# Reading an antibody interface on an HxlR-type protein, edit by edit

The starting design was an antibody Fv, made of a VH and a VL chain, modelled against an HTH hxlR-type domain-containing protein from Bacillota. All structures and binding outcomes here were computed, not measured.

Target sequence: MKIRSEFTCPLEVTLDMISGKWKPIIIWRLRLGKQQLSTLNKDIQGINQKMLIQHLSELIECGIVEKITYGGYPLKVEYFLTELGWKFLRGLEVFQKIGQEYLGQYDNKSFLSNAR

Starting design: VH: EVQLLESGGGLVQPGGSLRLSCAASGFTVSSYPMSWVRQAPGKGLEWVSSILDDNGTIYYADSVKGRFTISRDNSKNTLYLQMNSLRAEDTAVYYCARVEGDYPKGNFTMDVWGQGTTVTVSS VL: QAVLTQPASLSASPGASASLTCTLRSGFSVGLYFIYWYQQKPGSPPQYLLRYDTDSDKQQGSGVPSRFSGSKDASANAGILLISGLQSEDEADYYCMIRHIGKSVFGGGTKLTVL

Computed backbone of the complex, before any changes:
Amino acid sequence: MKIRSEFTCPLEVTLDMISGKWKPIIIWRLRLGKQQLSTLNKDIQGINQKMLIQHLSELIECGIVEKITYGGYPLKVEYFLTELGWKFLRGLEVFQKIGQEYLGQYDNKSFLSNAR
Amino acid sequence: EVQLLESGGGLVQPGGSLRLSCAASGFTVSSYPMSWVRQAPGKGLEWVSSILDDNGTIYYADSVKGRFTISRDNSKNTLYLQMNSLRAEDTAVYYCARVEGDYPKGNFTMDVWGQGTTVTVSS
Amino acid sequence: QAVLTQPASLSASPGASASLTCTLRSGFSVGLYFIYWYQQKPGSPPQYLLRYDTDSDKQQGSGVPSRFSGSKDASANAGILLISGLQSEDEADYYCMIRHIGKSVFGGGTKLTVL
């Protein structure tokens, strides 16, 4: 996890914890409870599995996500939000609403189809 | 009715071993995180261990790590605590507890507790 | 130093209110944790009372009277259990708990006496 050592605003710290194109989206997709890696990879268009695993590892390191690994065949892994992750999700719900309102200004199938 | 029933406590000498059992009824033990919490005579509660799944996410208090092993047998719907290298400070009532089923939303409530089983470590 | 500190005892009269504190050690910020509260009567296992993070994110345990409520005092770095309209049945030990990096941590407990 790369949190800057000097900052002018606490928001910089929280943004560093979820920085990047994918981490906020991963947190959003965990809003309904624990999810398998395959489900997350399918739901997040454009991310490959290696990138997804790396970002999940960073979210685990900072205490936003936890991982459950089941034994047996096939090996099953699930991810879920911690209490801290839940706090981040509550903030992201506001951003999601703003995004939906912004997209509502453009009645364009191409633009709207990418908003899922 | 959801219930937990501990057993397997008793008197043991320092350095000995015991296995505690926690039989669950009214729910499937593998569907919930489970915890062990102990209480020494006249003292407060001390968390001992939690199991979130059988192979991946298991946590121990520093005071018992390396000596105690939490596990469960899903065919018997039973949680276990294997206690090795017992010390006098392990003397306590041991409770098992279920973590509430809304766990993935950041909730770690221990909503159902057993009656406890007593472990006494004495020479 | 203990992560959670609770006063060992507290006394209050029937019908009054009791405010039980659960103070987090320096290095822990109460705003980042759900505070869980448990009640234990003599000879019985603990029972879940409630958890509190914010007024919009809290939960009352099943069957727990509404006179039990949670809050936080950020200036004291403490979780608070408020018991209003005290009844003799409220005489018990009360424990706070937090979850930190997968580990559950209990306070030392407060013995509430209702006289």

Numbering runs sequentially along each chain and follows no antibody scheme.

VH covered the target's strands. Its CDR-H2 loop lay against target I68, Y70 and F80 and hydrogen-bonded to E66 and the K67 backbone, while CDR-H3 reached target G33, F80 and W86. VL mainly faced a target helix, hydrogen-bonding to E83 and forming salt bridges with K87 and R90.

Each candidate was built on, and compared with, the best design so far, called the reference.

## 1. VH L52F

Honestly, the VH L52F mutant looked like a step backward in the predictions. The CDR-H2 leucine had rested against target F80. With phenylalanine, the complex could not be placed reliably, so the cause stayed unclear. The starting design remained the reference.

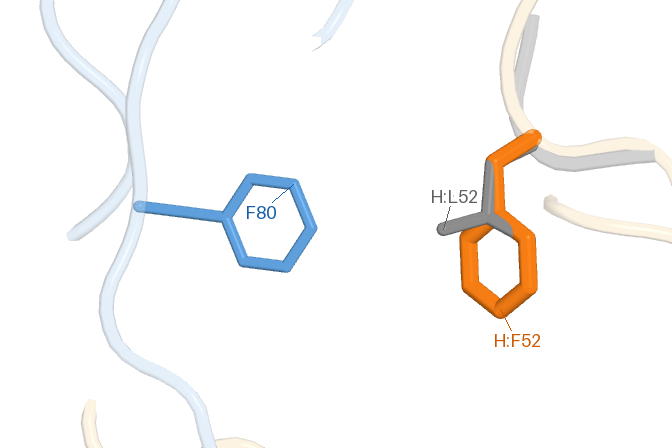
VH L52F laid onto the earlier design's pose near target F80, with the old side chain gray, the new one orange and the target blue. Each close-up shows one of several predicted models, with close polar atoms joined by dashes; some don't hold up in repeat predictions, and the text doesn't count them.

## 2. VL L32I

The VL L32I variant was one to drop, predicted to bind worse. This CDR-L1 leucine only grazed target L84 and K87, and the variant had no dependable pose. Isoleucine branches closer to the backbone, which may have suited the loop less well.

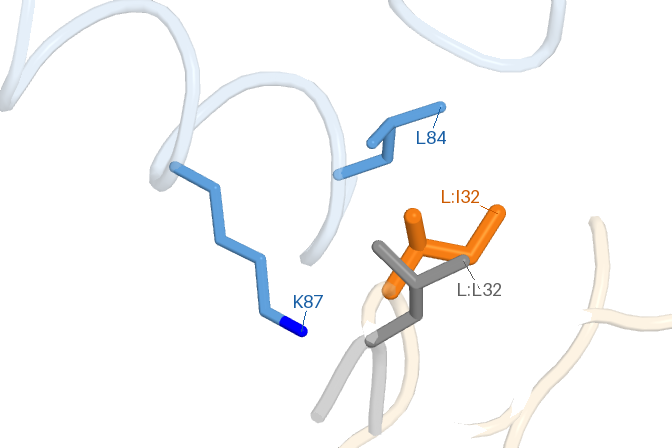
VL L32I beside target L84 and K87.

## 3. VH N107G

Following VH N107G, the binder was predicted to hold the target more tightly, and this candidate became the reference. Neither residue made a lasting target contact, so contacts did not explain the gain. Glycine allows backbone angles that other residues resist and may have helped CDR-H3 settle.

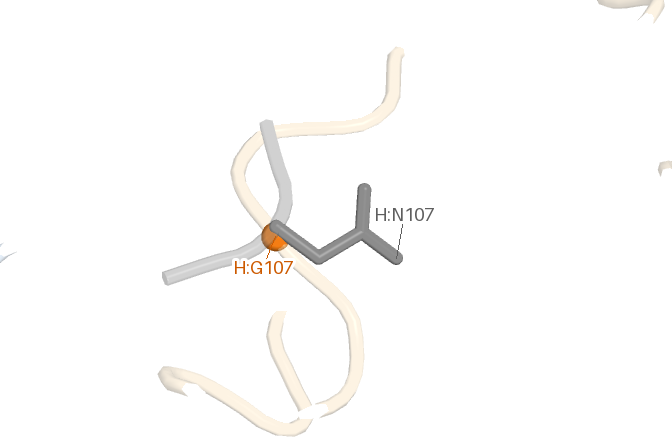
VH N107G, with no target residue near enough to draw.

## 4. VH K105Y

When introduced into this binder, VH K105Y impaired predicted binding and was set aside. The CDR-H3 lysine had leaned on target W86. Tyrosine kept that contact, pressed against target R31 and L32, and hydrogen-bonded to their backbone, while VL D57 regained a salt bridge with target R90. These added contacts left the poorer result unexplained.

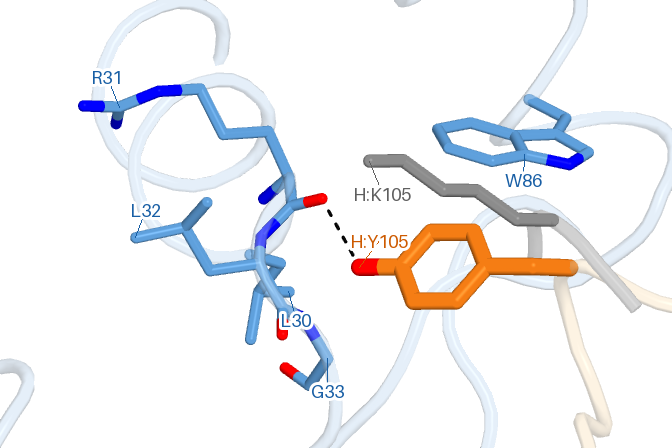
VH K105Y with target R31, L32, G33 and W86.

## 5. VL Y36N

VL Y36N likely made for a looser binder than the reference, the predictions suggested. The CDR-L1 tyrosine had both lain against target E83 and hydrogen-bonded to it. Asparagine may be too short to do the same, though the variant gave no trustworthy pose to check.

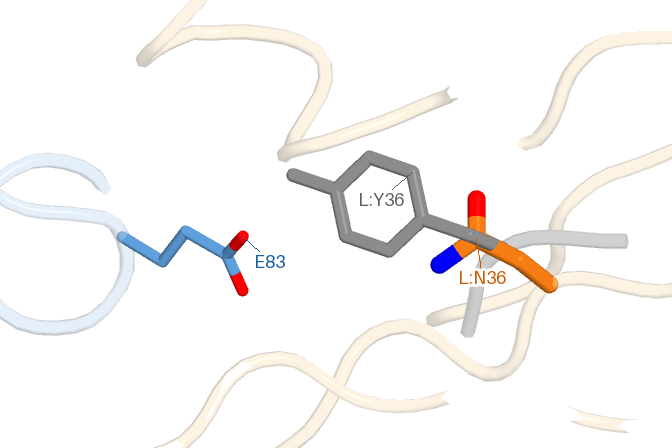
VL Y36N next to target E83.

## 6. VL L32I

The VL L32I variant, now built alongside VH N107G, probably bound worse, going by the modelling. Both leucine and isoleucine just brushed target L84 and K87. With those contacts unchanged, a cost within the loop itself was plausible, and leucine stayed.

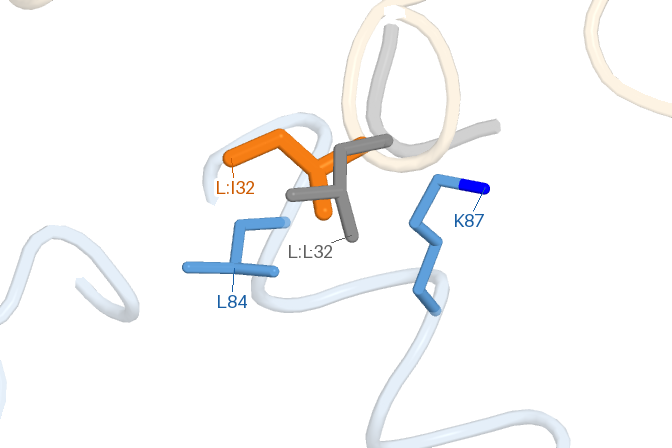
VL L32I near target L84 and K87.

## 7. VH T57W

The VH T57W mutant looked like a big step backward in predicted binding. The small CDR-H2 threonine had hydrogen-bonded to the backbone of target K67. Tryptophan yielded no reliable complex, perhaps because it removed the hydroxyl and crowded the target strand with a large ring.

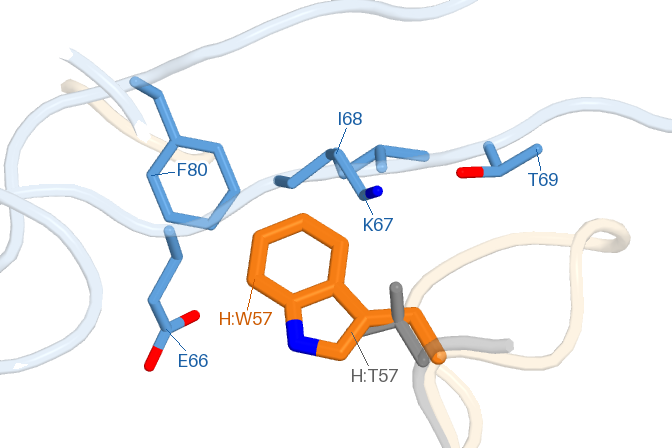
VH T57W laid onto the earlier design's pose, with target E66, K67, I68, T69 and F80.

## 8. VH D53Q

The VH D53Q variant brought no gain and no loss in predicted binding, so the reference stood. There, the CDR-H2 aspartate sat against target I68. The longer, neutral glutamine skimmed target K34, I68 and Y70 without forming a firm interaction.

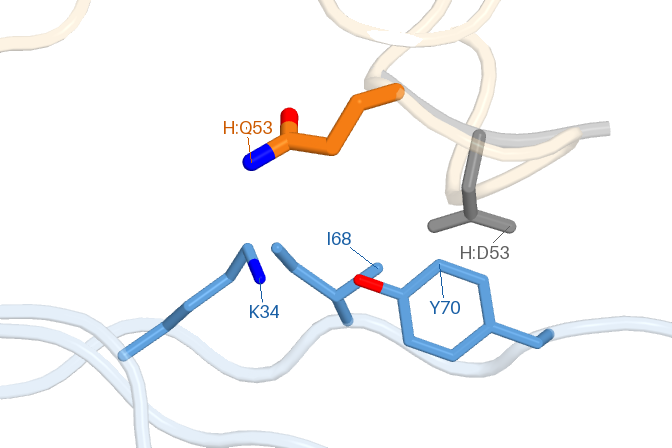
VH D53Q near target K34, I68 and Y70, with the old binder laid onto the new pose.

## 9. VH D53E

Following VH D53E, the binder was expected to bind far more tightly, and the edit was carried forward. Where aspartate had touched target I68, glutamate formed a salt bridge with target K34. Nearby, VH T57 gained a hydrogen bond to the target T69 backbone, and VH Y103 settled against target K34 and I68, though VL Y36 lost its packing against target E83.

Aspartate offered the charge and glutamine the length, but only glutamate had both. That suggested the position needed a negative charge with enough reach to meet the lysine.

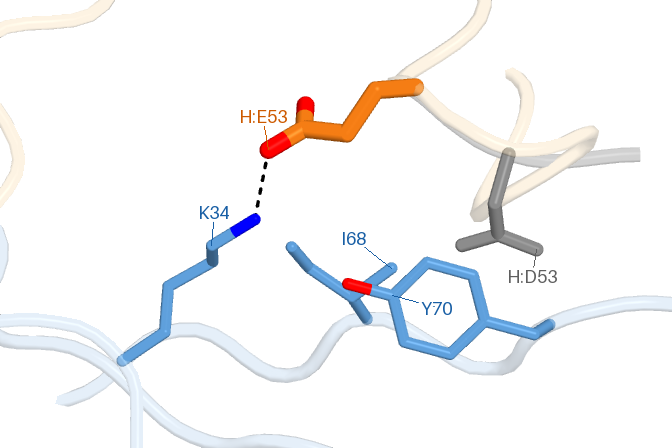
VH D53E near target K34, I68 and Y70, with the old binder laid onto the new pose.

## 10. VH L52F

When introduced into this reference, VH L52F improved predicted binding and was kept. Leucine now touched target I68, whereas phenylalanine spanned I68 and F80, a hydrophobic patch well suited to an aromatic ring. VH P104 also gained contact with target L32, while VH T57 lost its hydrogen bond to the target K67 backbone.

The same edit had fared worse in candidate 1. The background now included VH D53E + N107G, which may have positioned the loops to accommodate the ring, but no candidate separated their roles in that reversal.

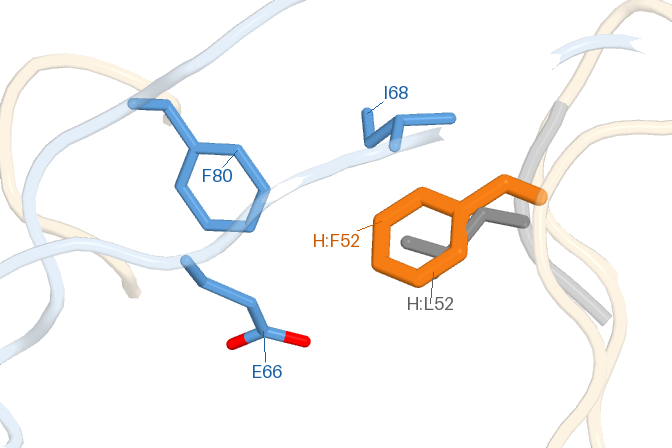
VH L52F with target E66, I68 and F80.

## 11. VH T57V

By prediction, VH T57V likely made a far looser binder than the reference. Threonine had nestled against target I68 and hydrogen-bonded to the target T69 backbone through both its own backbone and its side chain. Valine gave no dependable pose. It has nearly the same shape but no hydroxyl, which pointed to that polar group as important.

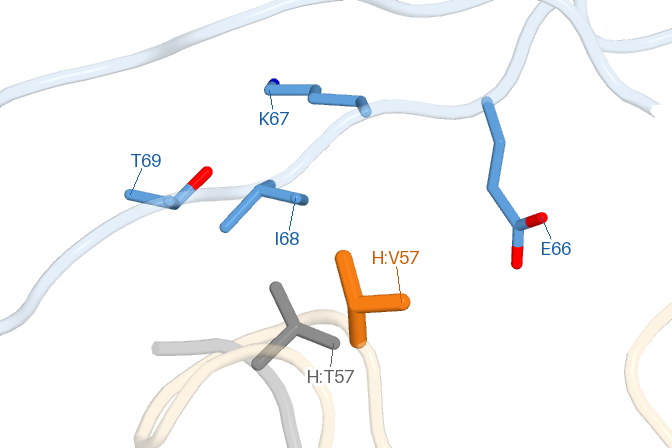
VH T57V beside target E66, K67, I68 and T69.

## 12. VL D57N

The VL D57N variant probably bound about as well as the reference, as modelled, and was not adopted. The CDR-L2 aspartate had a hydrogen bond to target W86 and a salt bridge with target R90, while asparagine simply rested on W86. That bridge may have been worth little, as often happens when water competes for the charges.

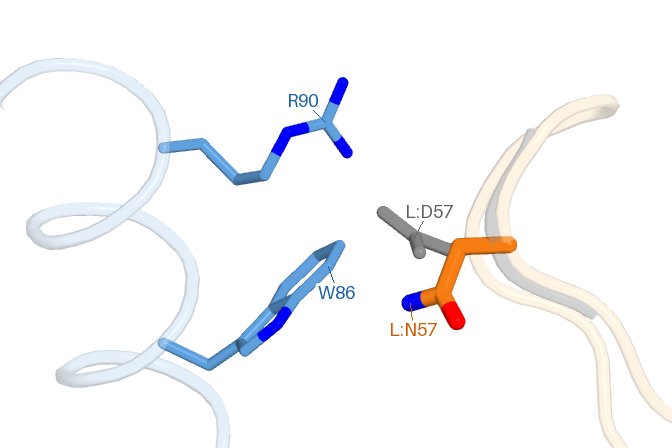
VL D57N with target W86 and R90.

## 13. VH T57A

Honestly, the VH T57A mutant looked like a step backward in the modelling. Alanine preserved the backbone pairing with target T69 but lost the side-chain hydrogen bond and the contact with target I68. The penalty was milder than valine's, perhaps because a small nonpolar group is easier to tolerate beside a polar backbone.

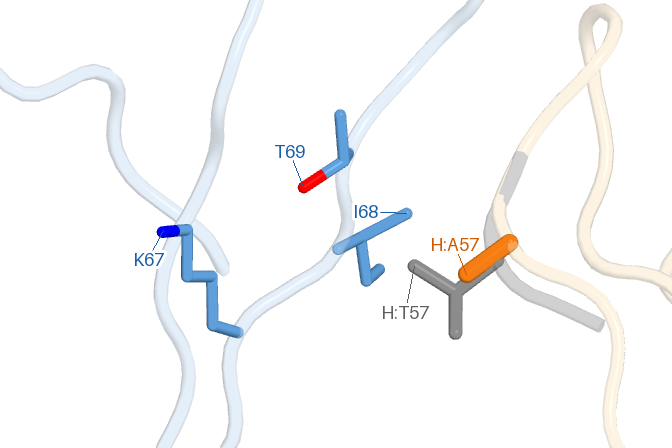
VH T57A alongside target K67, I68 and T69.

## 14. VH N55G

The VH N55G variant was one to discard, predicted to bind far worse. Asparagine had only lightly touched target T69, Y70 and G71, and glycine made no stable contact. However, VH T57 lost its backbone pairing with target T69, while VH D54 came against T69 and hydrogen-bonded to its backbone. The asparagine may therefore have been holding CDR-H2 in shape.

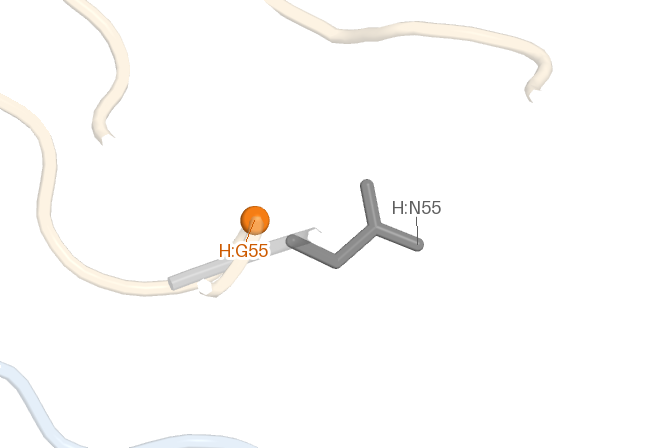
VH N55G, with no target residue close enough to show.

## 15. VL S56D

Following VL S56D, the binder was predicted to bind about as tightly as the reference, which stayed in place. The CDR-L2 serine had grazed target R90. Although aspartate can pair with arginine, it made no persistent target contact here.

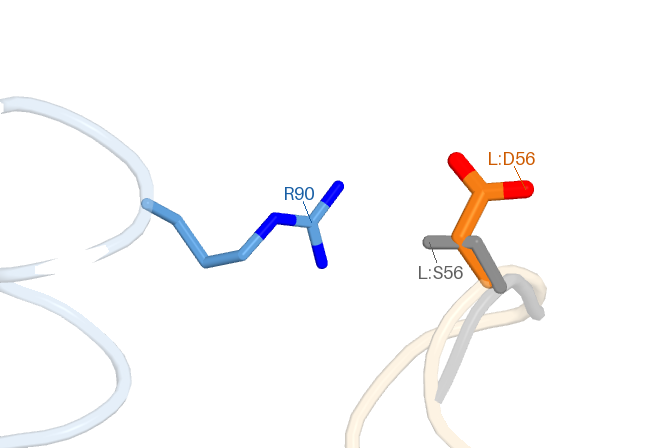
VL S56D near target R90.

## 16. VL F34Y

When introduced into this binder, VL F34Y had little effect on predicted binding and was not kept. Both CDR-L1 residues lay against target E83 and hydrogen-bonded to it through their backbone, but tyrosine lost contact with target W86. The hydrogen bonds from VH G106 to target L81 and from VL Y36 to target E83 also vanished, as did the VL D57 salt bridge with target R90. Why these losses cost so little was unclear.

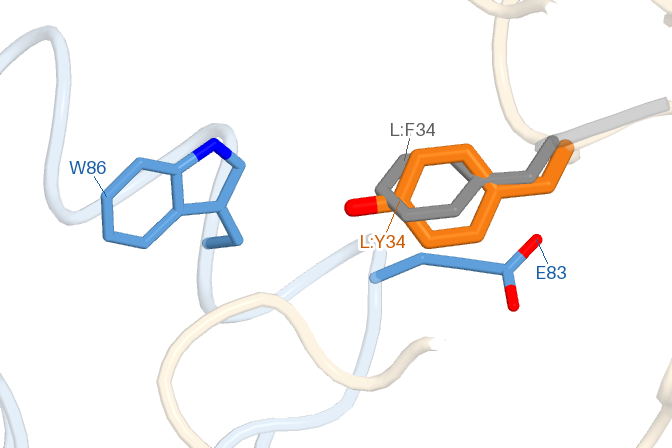
VL F34Y with target E83 and W86.

## 17. VL G31I

VL G31I likely left the binder neither tighter nor looser, according to the predictions, and the reference was unchanged. Glycine and isoleucine both hydrogen-bonded to target K87 through the CDR-L1 backbone, which may explain why the side chain mattered little.

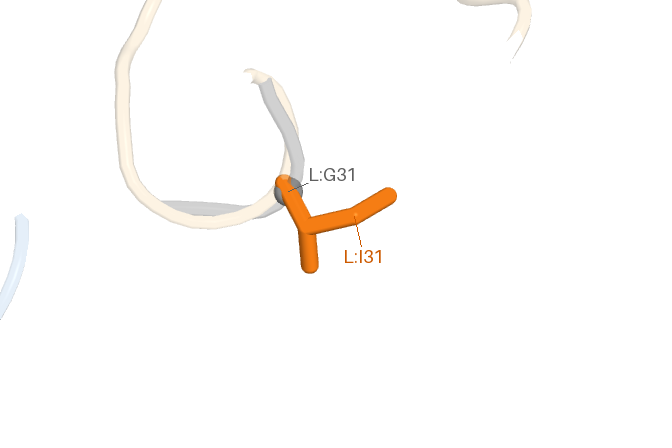
VL G31I, with no target residue within drawing range.

## The final design

The best design was candidate 10, carrying VH L52F + D53E + N107G. It was predicted to bind far better than the start, with a confidently modelled interface.

Final sequence: VH: EVQLLESGGGLVQPGGSLRLSCAASGFTVSSYPMSWVRQAPGKGLEWVSSIFEDNGTIYYADSVKGRFTISRDNSKNTLYLQMNSLRAEDTAVYYCARVEGDYPKGGFTMDVWGQGTTVTVSS VL: QAVLTQPASLSASPGASASLTCTLRSGFSVGLYFIYWYQQKPGSPPQYLLRYDTDSDKQQGSGVPSRFSGSKDASANAGILLISGLQSEDEADYYCMIRHIGKSVFGGGTKLTVL

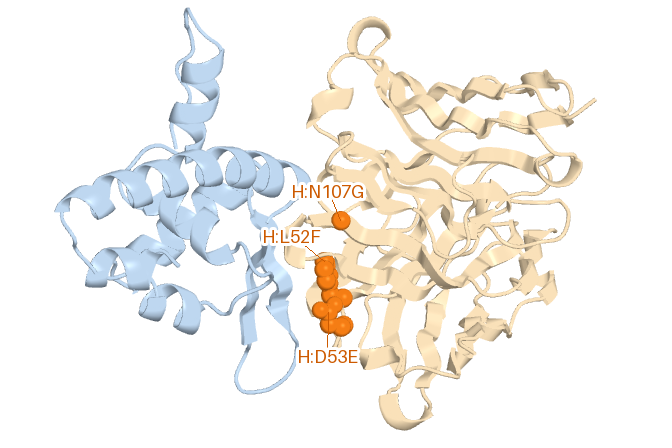
The whole final complex, with the target pale blue, the binder pale orange and the side chains that differ from the start as orange spheres.

## What this target wants

The predictions favored a well-shaped CDR-H2 along the target's strands. That meant glutamate at VH 53 to reach target K34, threonine at VH 57 to bond with the target T69 backbone, and asparagine over glycine at VH 55. In CDR-H3, they preferred glycine at VH 107 and lysine over tyrosine at VH 105. An aromatic ring at VH 52, covering target I68 and F80, helped with VH D53E + N107G in place but hurt in the starting design.

Along the target helix, the predictions favored keeping VL Y36 beside target E83 and leucine at VL 32, while the edits tried at VL 31, 34, 56 and 57 made little difference. Above all, they argued against glycine at VH 55 and against trading the hydroxyl at VH 57 for nonpolar bulk.